# Designing a minibinder around a tyrosine on a DUF1573 protein

A lone tyrosine sits among the strands of this site on a bacterial DUF1573 domain-containing protein. Lysines and an aspartate surround it, and a nearby loop carries another lysine and an arginine. The starting design, a helical minibinder of 67 residues, was modelled against this surface.

Target sequence: MALLLTTFHCSAIKDTTKEVSQLLLGTNQFDFGQIDKNSKSIATVKIGLYNSGTTPVLILKADTSCKCVKTNFENDEIPPKGTAYLSISIETKELEGPFKKKVYLKTTAKNRVELIKISGNVTD

Starting binder: GEERLERLVREYRRNRDDGALMDAILDLYLEEQYDIAERYMRILEADPNITEDLREFIRNMRRIRAQ

Predicted starting complex, target first:
């Protein structure tokens, strides 16, 4: 019975049923920790995107509220059962202290939009 | 602002093309205008002919706001 409860109750890390989600993220949040802006003007994380479905997933756009956050994806199509990576970079030059930023990833997957939160603390 | 949202709701009710509404609600989230987004999502949910894609989109937007 543990399998049934686990499959149905966890949303962020659990394998969902095949009809609930087509796109699975390796994580929906990442903490860069402390960033010394004098030694690192850009910090980057790669977020895995797994297409668990039977049709391709297209990445349409990734929107951010701050020009300090840049995104890059080498392929805008993820084949069935394939994996792609979204690179999220934070430019630290204009930042000071703790930050929390949001990335909204728009795709053709069933959920349409995923939210990825990044955080850290910029010191100089 | 809201004048554009009102026009998009009228167009959606006429032709059931929900893409522009989804984009507009996402723009509100990006700008952290959650109260406005919630007001329009409630208006759309009250429509008995709401598209299934739009209903699922609204549910998902509330889910990601809560995470």
């Amino acid at each position: 019975m543990a399998l049934l409860l686990t499959t149905f109750h966890c949303s962020a890390i659990k394998d969902t049923t095949k009809e609930v989600s087509q796109l699975l993220l390796g994580t929906n949040q990442f903490d860069f920790g402390q960033i010394d802006k004098n030694s690192k003007s850009i910090a980057t994380v790669k977020i895995g995107l797994y297409n668990s479905g039977t049709t391709p997933v297209l990445i349409l756009k990734a929107d951010t509220s701050c020009k300090c956050v840049k995104t890059n994806f080498e392929n805008d199509e993820i084949p069935p059962k394939g994996t792609a990576y979204l690179s999220i970079s934070i430019e630290t030059k204009e930042l000071e202290g703790p930050f929390k930023k949001k990335v909204y990833l728009k795709t053709t997957a069933k959920n349409r939009v995923e939210l990825i939160k990044i955080s850290g603390n910029v010191t100089d | 602002g809201e004048e554009r949202l009102e026009r998009l709701v009228r167009e959606y009710r006429r032709n059931r093309d929900d893409g522009a509404l989804m984009d507009a609600i996402l723009d509100l989230y990006l700008e952290e205008q959650y109260d406005i987004a919630e007001r329009y999502m409630r208006i759309l949910e009250a429509d008995p002919n709401i598209t299934e894609d739009l209903r699922e989109f609204i549910r998902n937007m509330r889910r990601i706001r809560a995470q």

Every structure and outcome here came from a prediction model, and no binding was measured.

The binder's helix 2 lay across that tyrosine, Tyr104, while helix 4 followed the target's loop from Lys110 to Arg112 and the strand beyond. Each round made one mutation in the current lead and was compared with it.

## The lysines and arginine of the site

The first round tried M22E on helix 2, where the methionine had no steady contact with the target. Predicted affinity increased sharply, and the variant became the current lead. Glu22 packed against the target's Lys106 and formed salt bridges with it and Arg112, so an idle side chain had probably been replaced by one that complemented a positive patch. Elsewhere, the binder's Asp23 gained a salt bridge to Lys61 and its Glu56 one to Lys110, while its Asp53 traded a bridge to Arg112 for a backbone hydrogen bond.

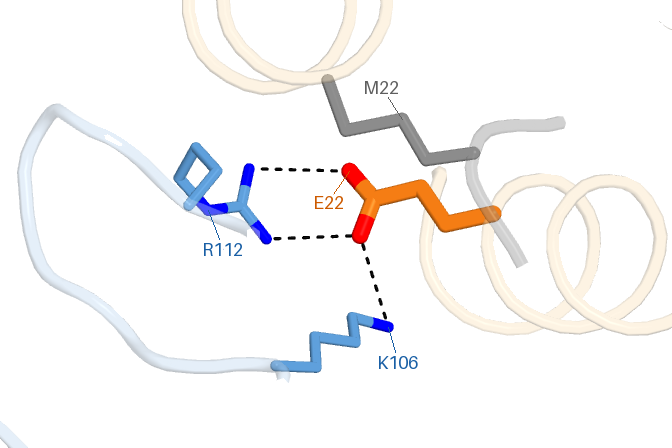
M22E beside the target's Lys106 and Arg112, with the old side chain in gray, the new one in orange and target residues in blue. In every panel, a dashed line is a polar contact in that particular model; the discussion ignores those that don't recur across predictions.

E56N, on helix 4, replaced the glutamate that paired with the target's Lys110. Computed binding went down a long way, and the lead was kept. The shorter, neutral asparagine only grazed the lysine. Losing the charge pair was a likely cause, though several hydrogen bonds along helix 4 also shifted.

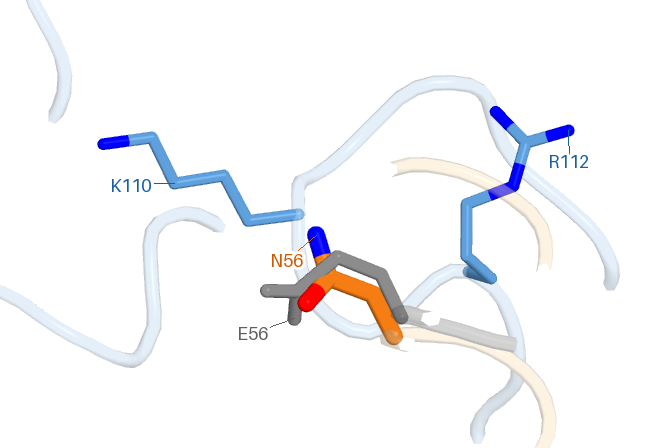
E56N with the target's Lys110 and Arg112.

## The strand surface around Tyr104

The binder's Leu30, on helix 2, rested against the target's Asp63, Thr64, Ser65 and Tyr104. Changing it to histidine, L30H, was expected to reduce affinity greatly and was dropped. The model could not place this variant with confidence, leaving no contacts to interpret. A rigid, polar ring may have been a poor substitute for a greasy side chain beside the tyrosine.

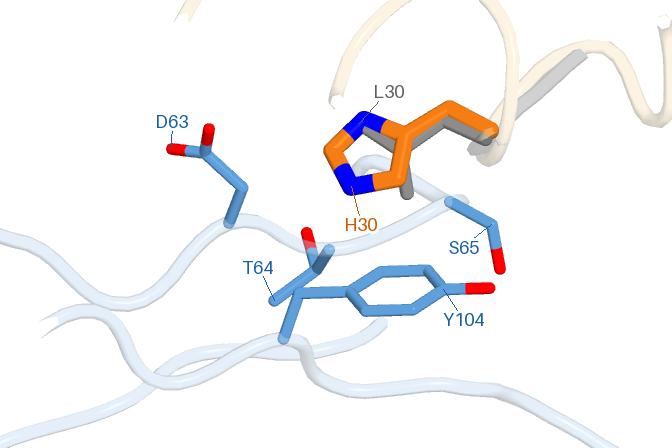
L30H laid onto the earlier design's pose, with the target's Asp63, Thr64, Ser65 and Tyr104.

L30I gave the same leucine a different branching pattern. Predicted affinity increased, and isoleucine was carried forward. Ile30 still packed against the target's Asp63 and Tyr104, but in this model no longer against Thr64 or Ser65. The contacts did not explain the gain, although isoleucine may simply have fitted better while staying hydrophobic.

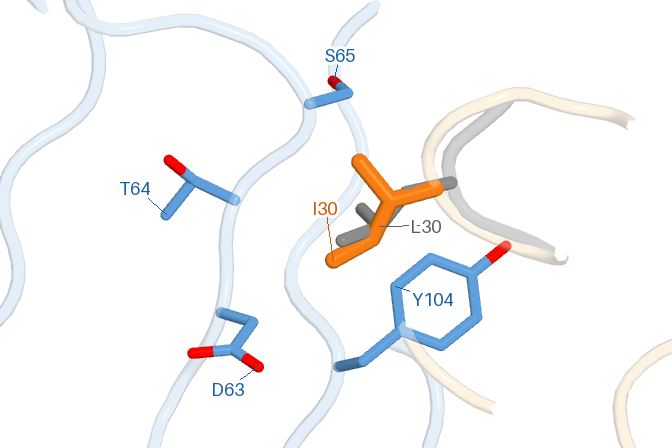
L30I against the target's Asp63, Thr64, Ser65 and Tyr104.

## The binder's tail

Q67A shortened the binder's C-terminal residue, whose side chain hydrogen-bonded to the backbone of the target's Leu115 and whose own backbone bonded to Lys117. The result was a large decrease in predicted affinity, so glutamine stayed. Alanine barely reached Lys117, and the binder's Arg63 lost its hydrogen bond to the backbone of Val113. The glutamine may have helped hold the end of helix 4 against the strand.

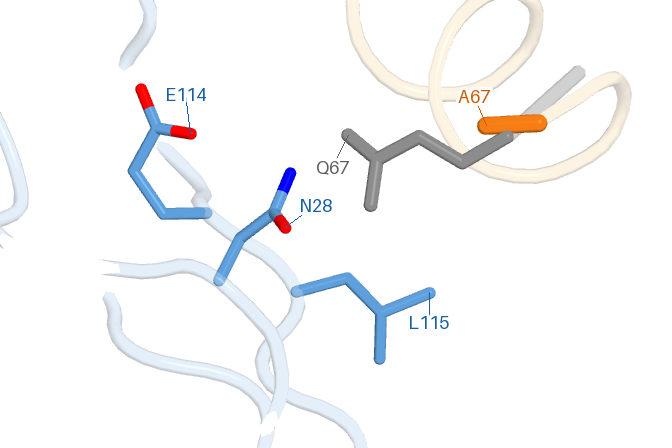
Q67A with the target's Asn28, Glu114 and Leu115.

## Charge pairs on helices 2 and 4

The binder's Asp23 formed salt bridges with the target's Lys61 and Lys106. With D23V, computed binding fell steeply, and the mutation was set aside. No reliable docking arrangement emerged. Valine cannot pair with a lysine and is also a poor helix former, and either could have mattered.

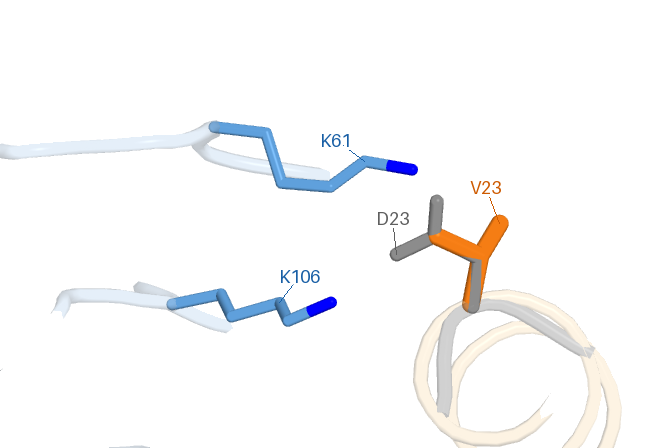
D23V laid onto the earlier design's pose, with the target's Lys61 and Lys106.

E56N was then tried in the lead containing Ile30, where Glu56 only brushed the target's Lys110 and Arg112. Predicted affinity decreased, though less than before, and glutamate was retained. Asn56 made no lasting contact, and the binder's Asp53 and Arg63 again lost hydrogen bonds. Even a loosely paired acid may benefit from lying near a positive loop.

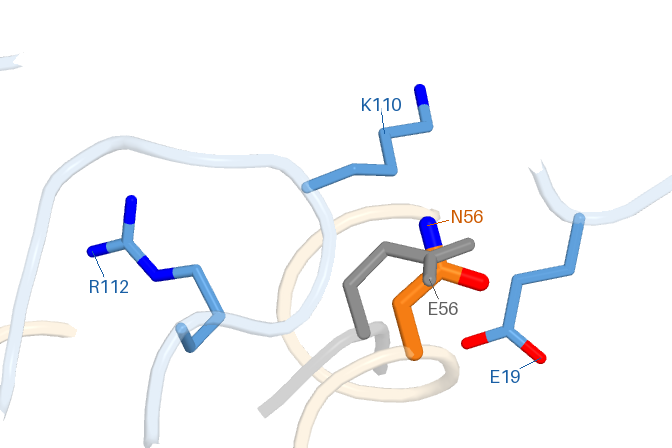
E56N with the target's Glu19, Lys110 and Arg112.

## The loop backbone

N60S changed a helix 4 asparagine that leaned on the target's Asn111. It was expected to enhance affinity and became part of the current lead. Ser60 packed against the target's Arg112 and Val113 and hydrogen-bonded to the backbone of both, while the binder's Phe57 gained contact with Val113. A smaller side chain probably let the helix settle closer to the loop. The binder's Gln67 lost its hydrogen bonds in this model, so those bonds alone may not explain the earlier cost of Q67A.

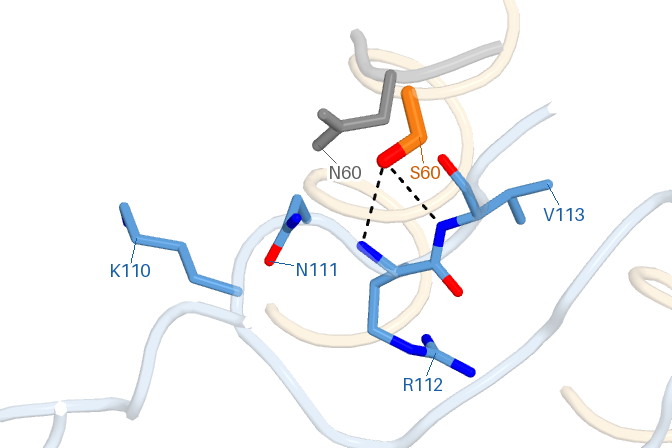
N60S beside the target's Lys110, Asn111, Arg112 and Val113.

## Around Lys102 and Tyr104

On helix 3, the binder's Tyr34 made a hydrogen bond to the target's Lys102. Y34H left computed binding about where it was, and the lead kept its tyrosine. Histidine had no steady contact with the target, which suggested that the bond was worth little. That is common for exposed hydrogen bonds, where water can take a partner's place.

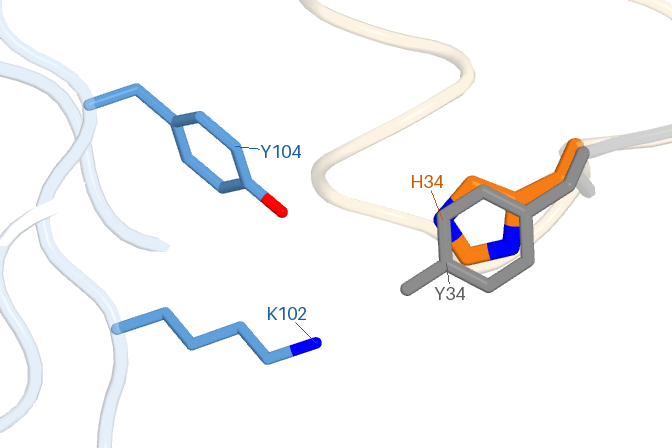
Y34H near the target's Lys102 and Tyr104.

I30R put an arginine where isoleucine packed against the target's Asp63, Ser65 and Tyr104. Predicted affinity dropped heavily, and Ile30 stayed. The model found no trustworthy placement for the binder. Although arginine could in principle pair with Asp63, it would also bring positive charge to a lysine-rich surface. Together with L30H, this pointed to a preference for a compact hydrophobic side chain.

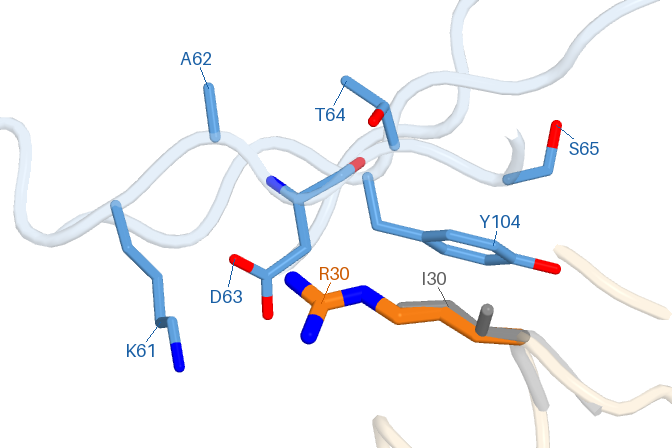
I30R laid onto the earlier design's pose, with the target's Lys61, Ala62, Asp63, Thr64, Ser65 and Tyr104.

## Close packing at Val113 and Tyr104

S60H replaced the serine that was bonded to the backbone of the target's Arg112 and Val113. Computed binding went down markedly, so serine was kept. His60 retained a hydrogen bond to Val113 but packed against Asn111, as asparagine had. Some contacts formed elsewhere, but salt bridges from the binder's Glu22 to Lys106, Asp23 to Lys61 and Glu56 to Lys110 disappeared. The ring was probably too bulky and shifted the whole binder.

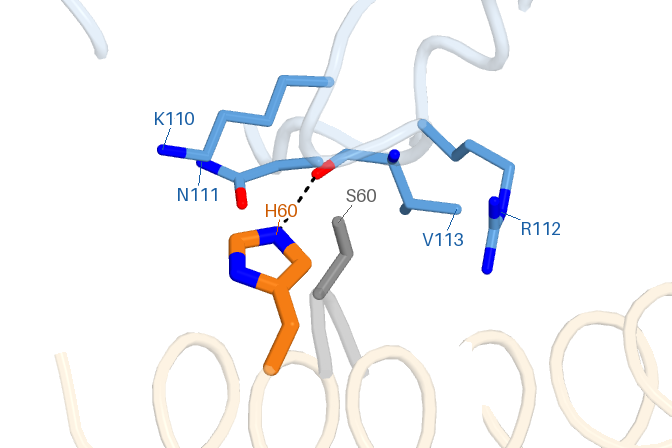
S60H with the target's Lys110, Asn111, Arg112 and Val113.

L26A trimmed a helix 2 leucine that lay against the target's Tyr104 and Lys106. This was expected to reduce affinity substantially and was not adopted. Alanine made only glancing contact with the target's Asp63, and the binder's Asp23 now sat close to that like charge. Leucine had likely supplied useful hydrophobic cover for the tyrosine ring and the lysine's carbon chain.

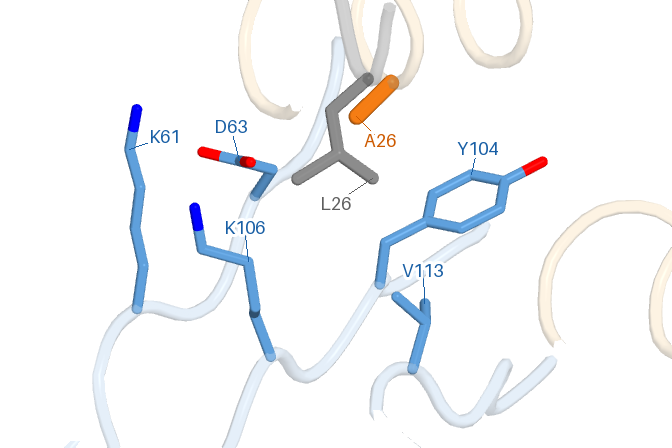
L26A among the target's Lys61, Asp63, Tyr104, Lys106 and Val113.

## Along helix 4

The binder's Asp53 hydrogen-bonded to the target's Arg112 through its own backbone. After D53N, predicted affinity was essentially unchanged, and the lead stayed as it was. Asn53 made the same bond. A main-chain contact does not require a particular side chain, which probably explained why the charge was dispensable.

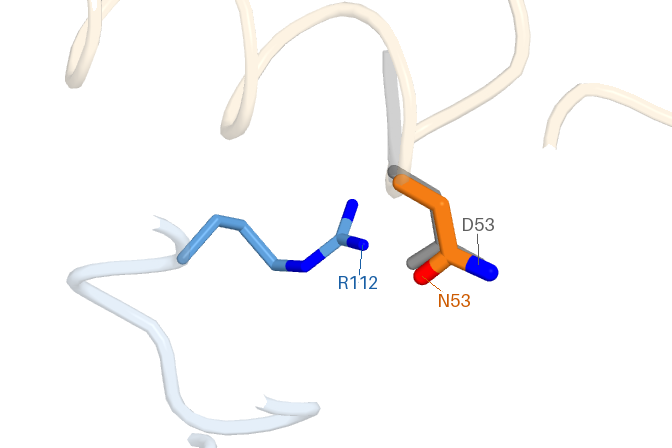
D53N next to the target's Arg112.

Further along, the binder's Ile64 packed against the target's Tyr104, Val113 and Leu115. I64Y lowered computed binding and was not carried forward. The new tyrosine hydrogen-bonded to the target's Asn111 and Val113 backbone and packed along Val113, Glu114 and Leu115, but it left Tyr104. The binder's Arg63 also lost its salt bridge to Glu114 and its hydrogen bond to Val113. The new polar contacts apparently did not repay what the larger ring displaced.

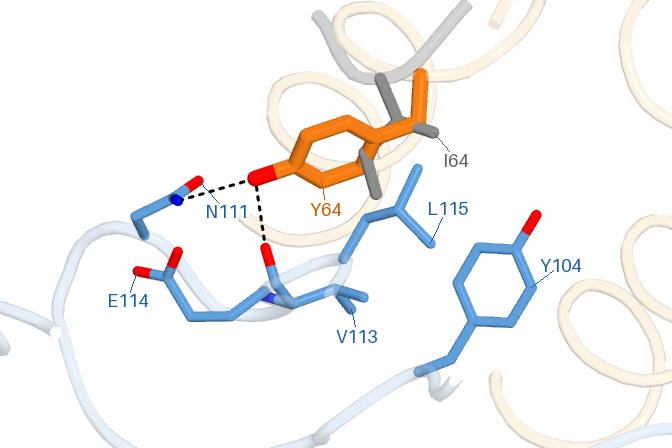
I64Y with the target's Tyr104, Asn111, Val113, Glu114 and Leu115.

## Facing Lys61 and Lys106

D23L placed a leucine where aspartate bridged the target's Lys61 and Lys106. A large decrease in predicted affinity followed, and Asp23 remained. Leucine packed against Lys106 but could form neither salt bridge. Since leucine suits helices well, the result suggested that lost charge was the problem it shared with valine.

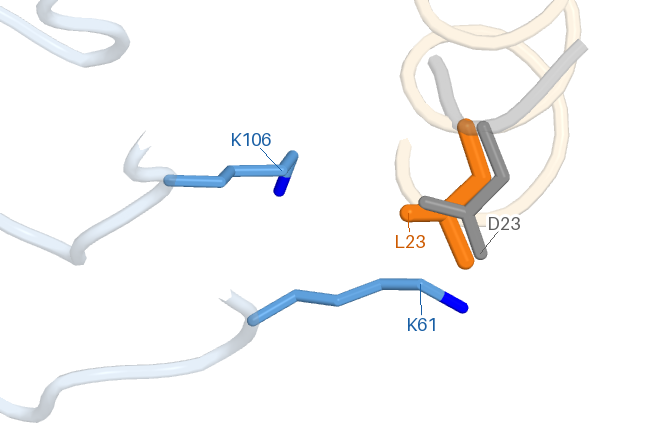
D23L with the target's Lys61 and Lys106.

L26E introduced an acid in place of the leucine touching the target's Tyr104 and Lys106. Computed binding went far down, and leucine was kept. The model gave no dependable structure of the complex. Despite the nearby lysines, glutamate would be costly to bury against the tyrosine and might be repelled by the target's Asp63. Like alanine, it probably failed to replace leucine's hydrophobic packing.

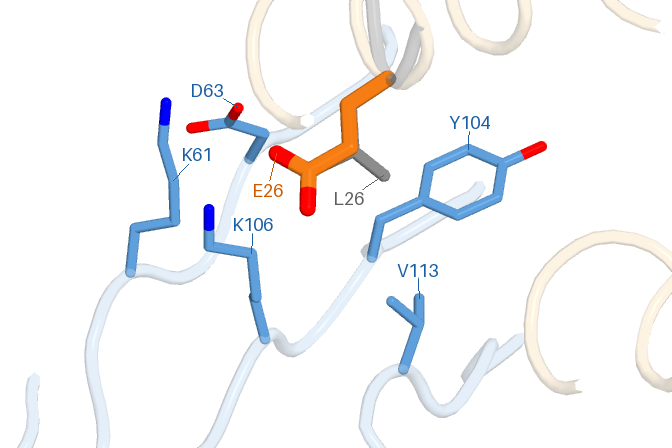
L26E laid onto the earlier design's pose, with the target's Lys61, Asp63, Tyr104, Lys106 and Val113.

## What this target wants

The best design combined M22E, L30I and N60S. Its predicted affinity was far higher than that of the start, and its interface was modelled with confidence.

Final binder: GEERLERLVREYRRNRDDGALEDAILDLYIEEQYDIAERYMRILEADPNITEDLREFIRSMRRIRAQ

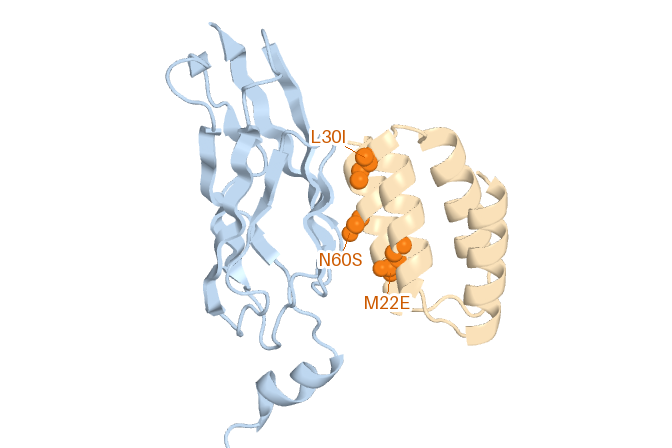
The whole final complex, with the target in pale blue, the binder in pale orange and the side chains that differ from the start as orange spheres.

The predictions favor a hydrophobic center with acids around it. Binder positions 26, 30 and 64 covered the target's Tyr104 and did best with leucine, isoleucine and isoleucine, respectively. The binder's Tyr29, Phe57 and Met61 added packing on Tyr104 or Val113, but were never varied.

Around that center, the predictions favor acids at binder positions 22, 23 and 56, facing the target's Lys61, Lys106, Lys110 and Arg112. Position 60 did best with a small serine able to hydrogen-bond to the target's backbone, and glutamine was preferred to alanine at 67. Positions 34 and 53 each tolerated the substitution tried.

The changes to avoid, by these predictions, are polar or charged side chains at binder position 30, a tiny or acidic one at 26, bulky rings at 60 and 64, and loss of the acids at 23 and 56. Charge helped at the rim of the site, but it was no substitute for hydrophobic packing over Tyr104.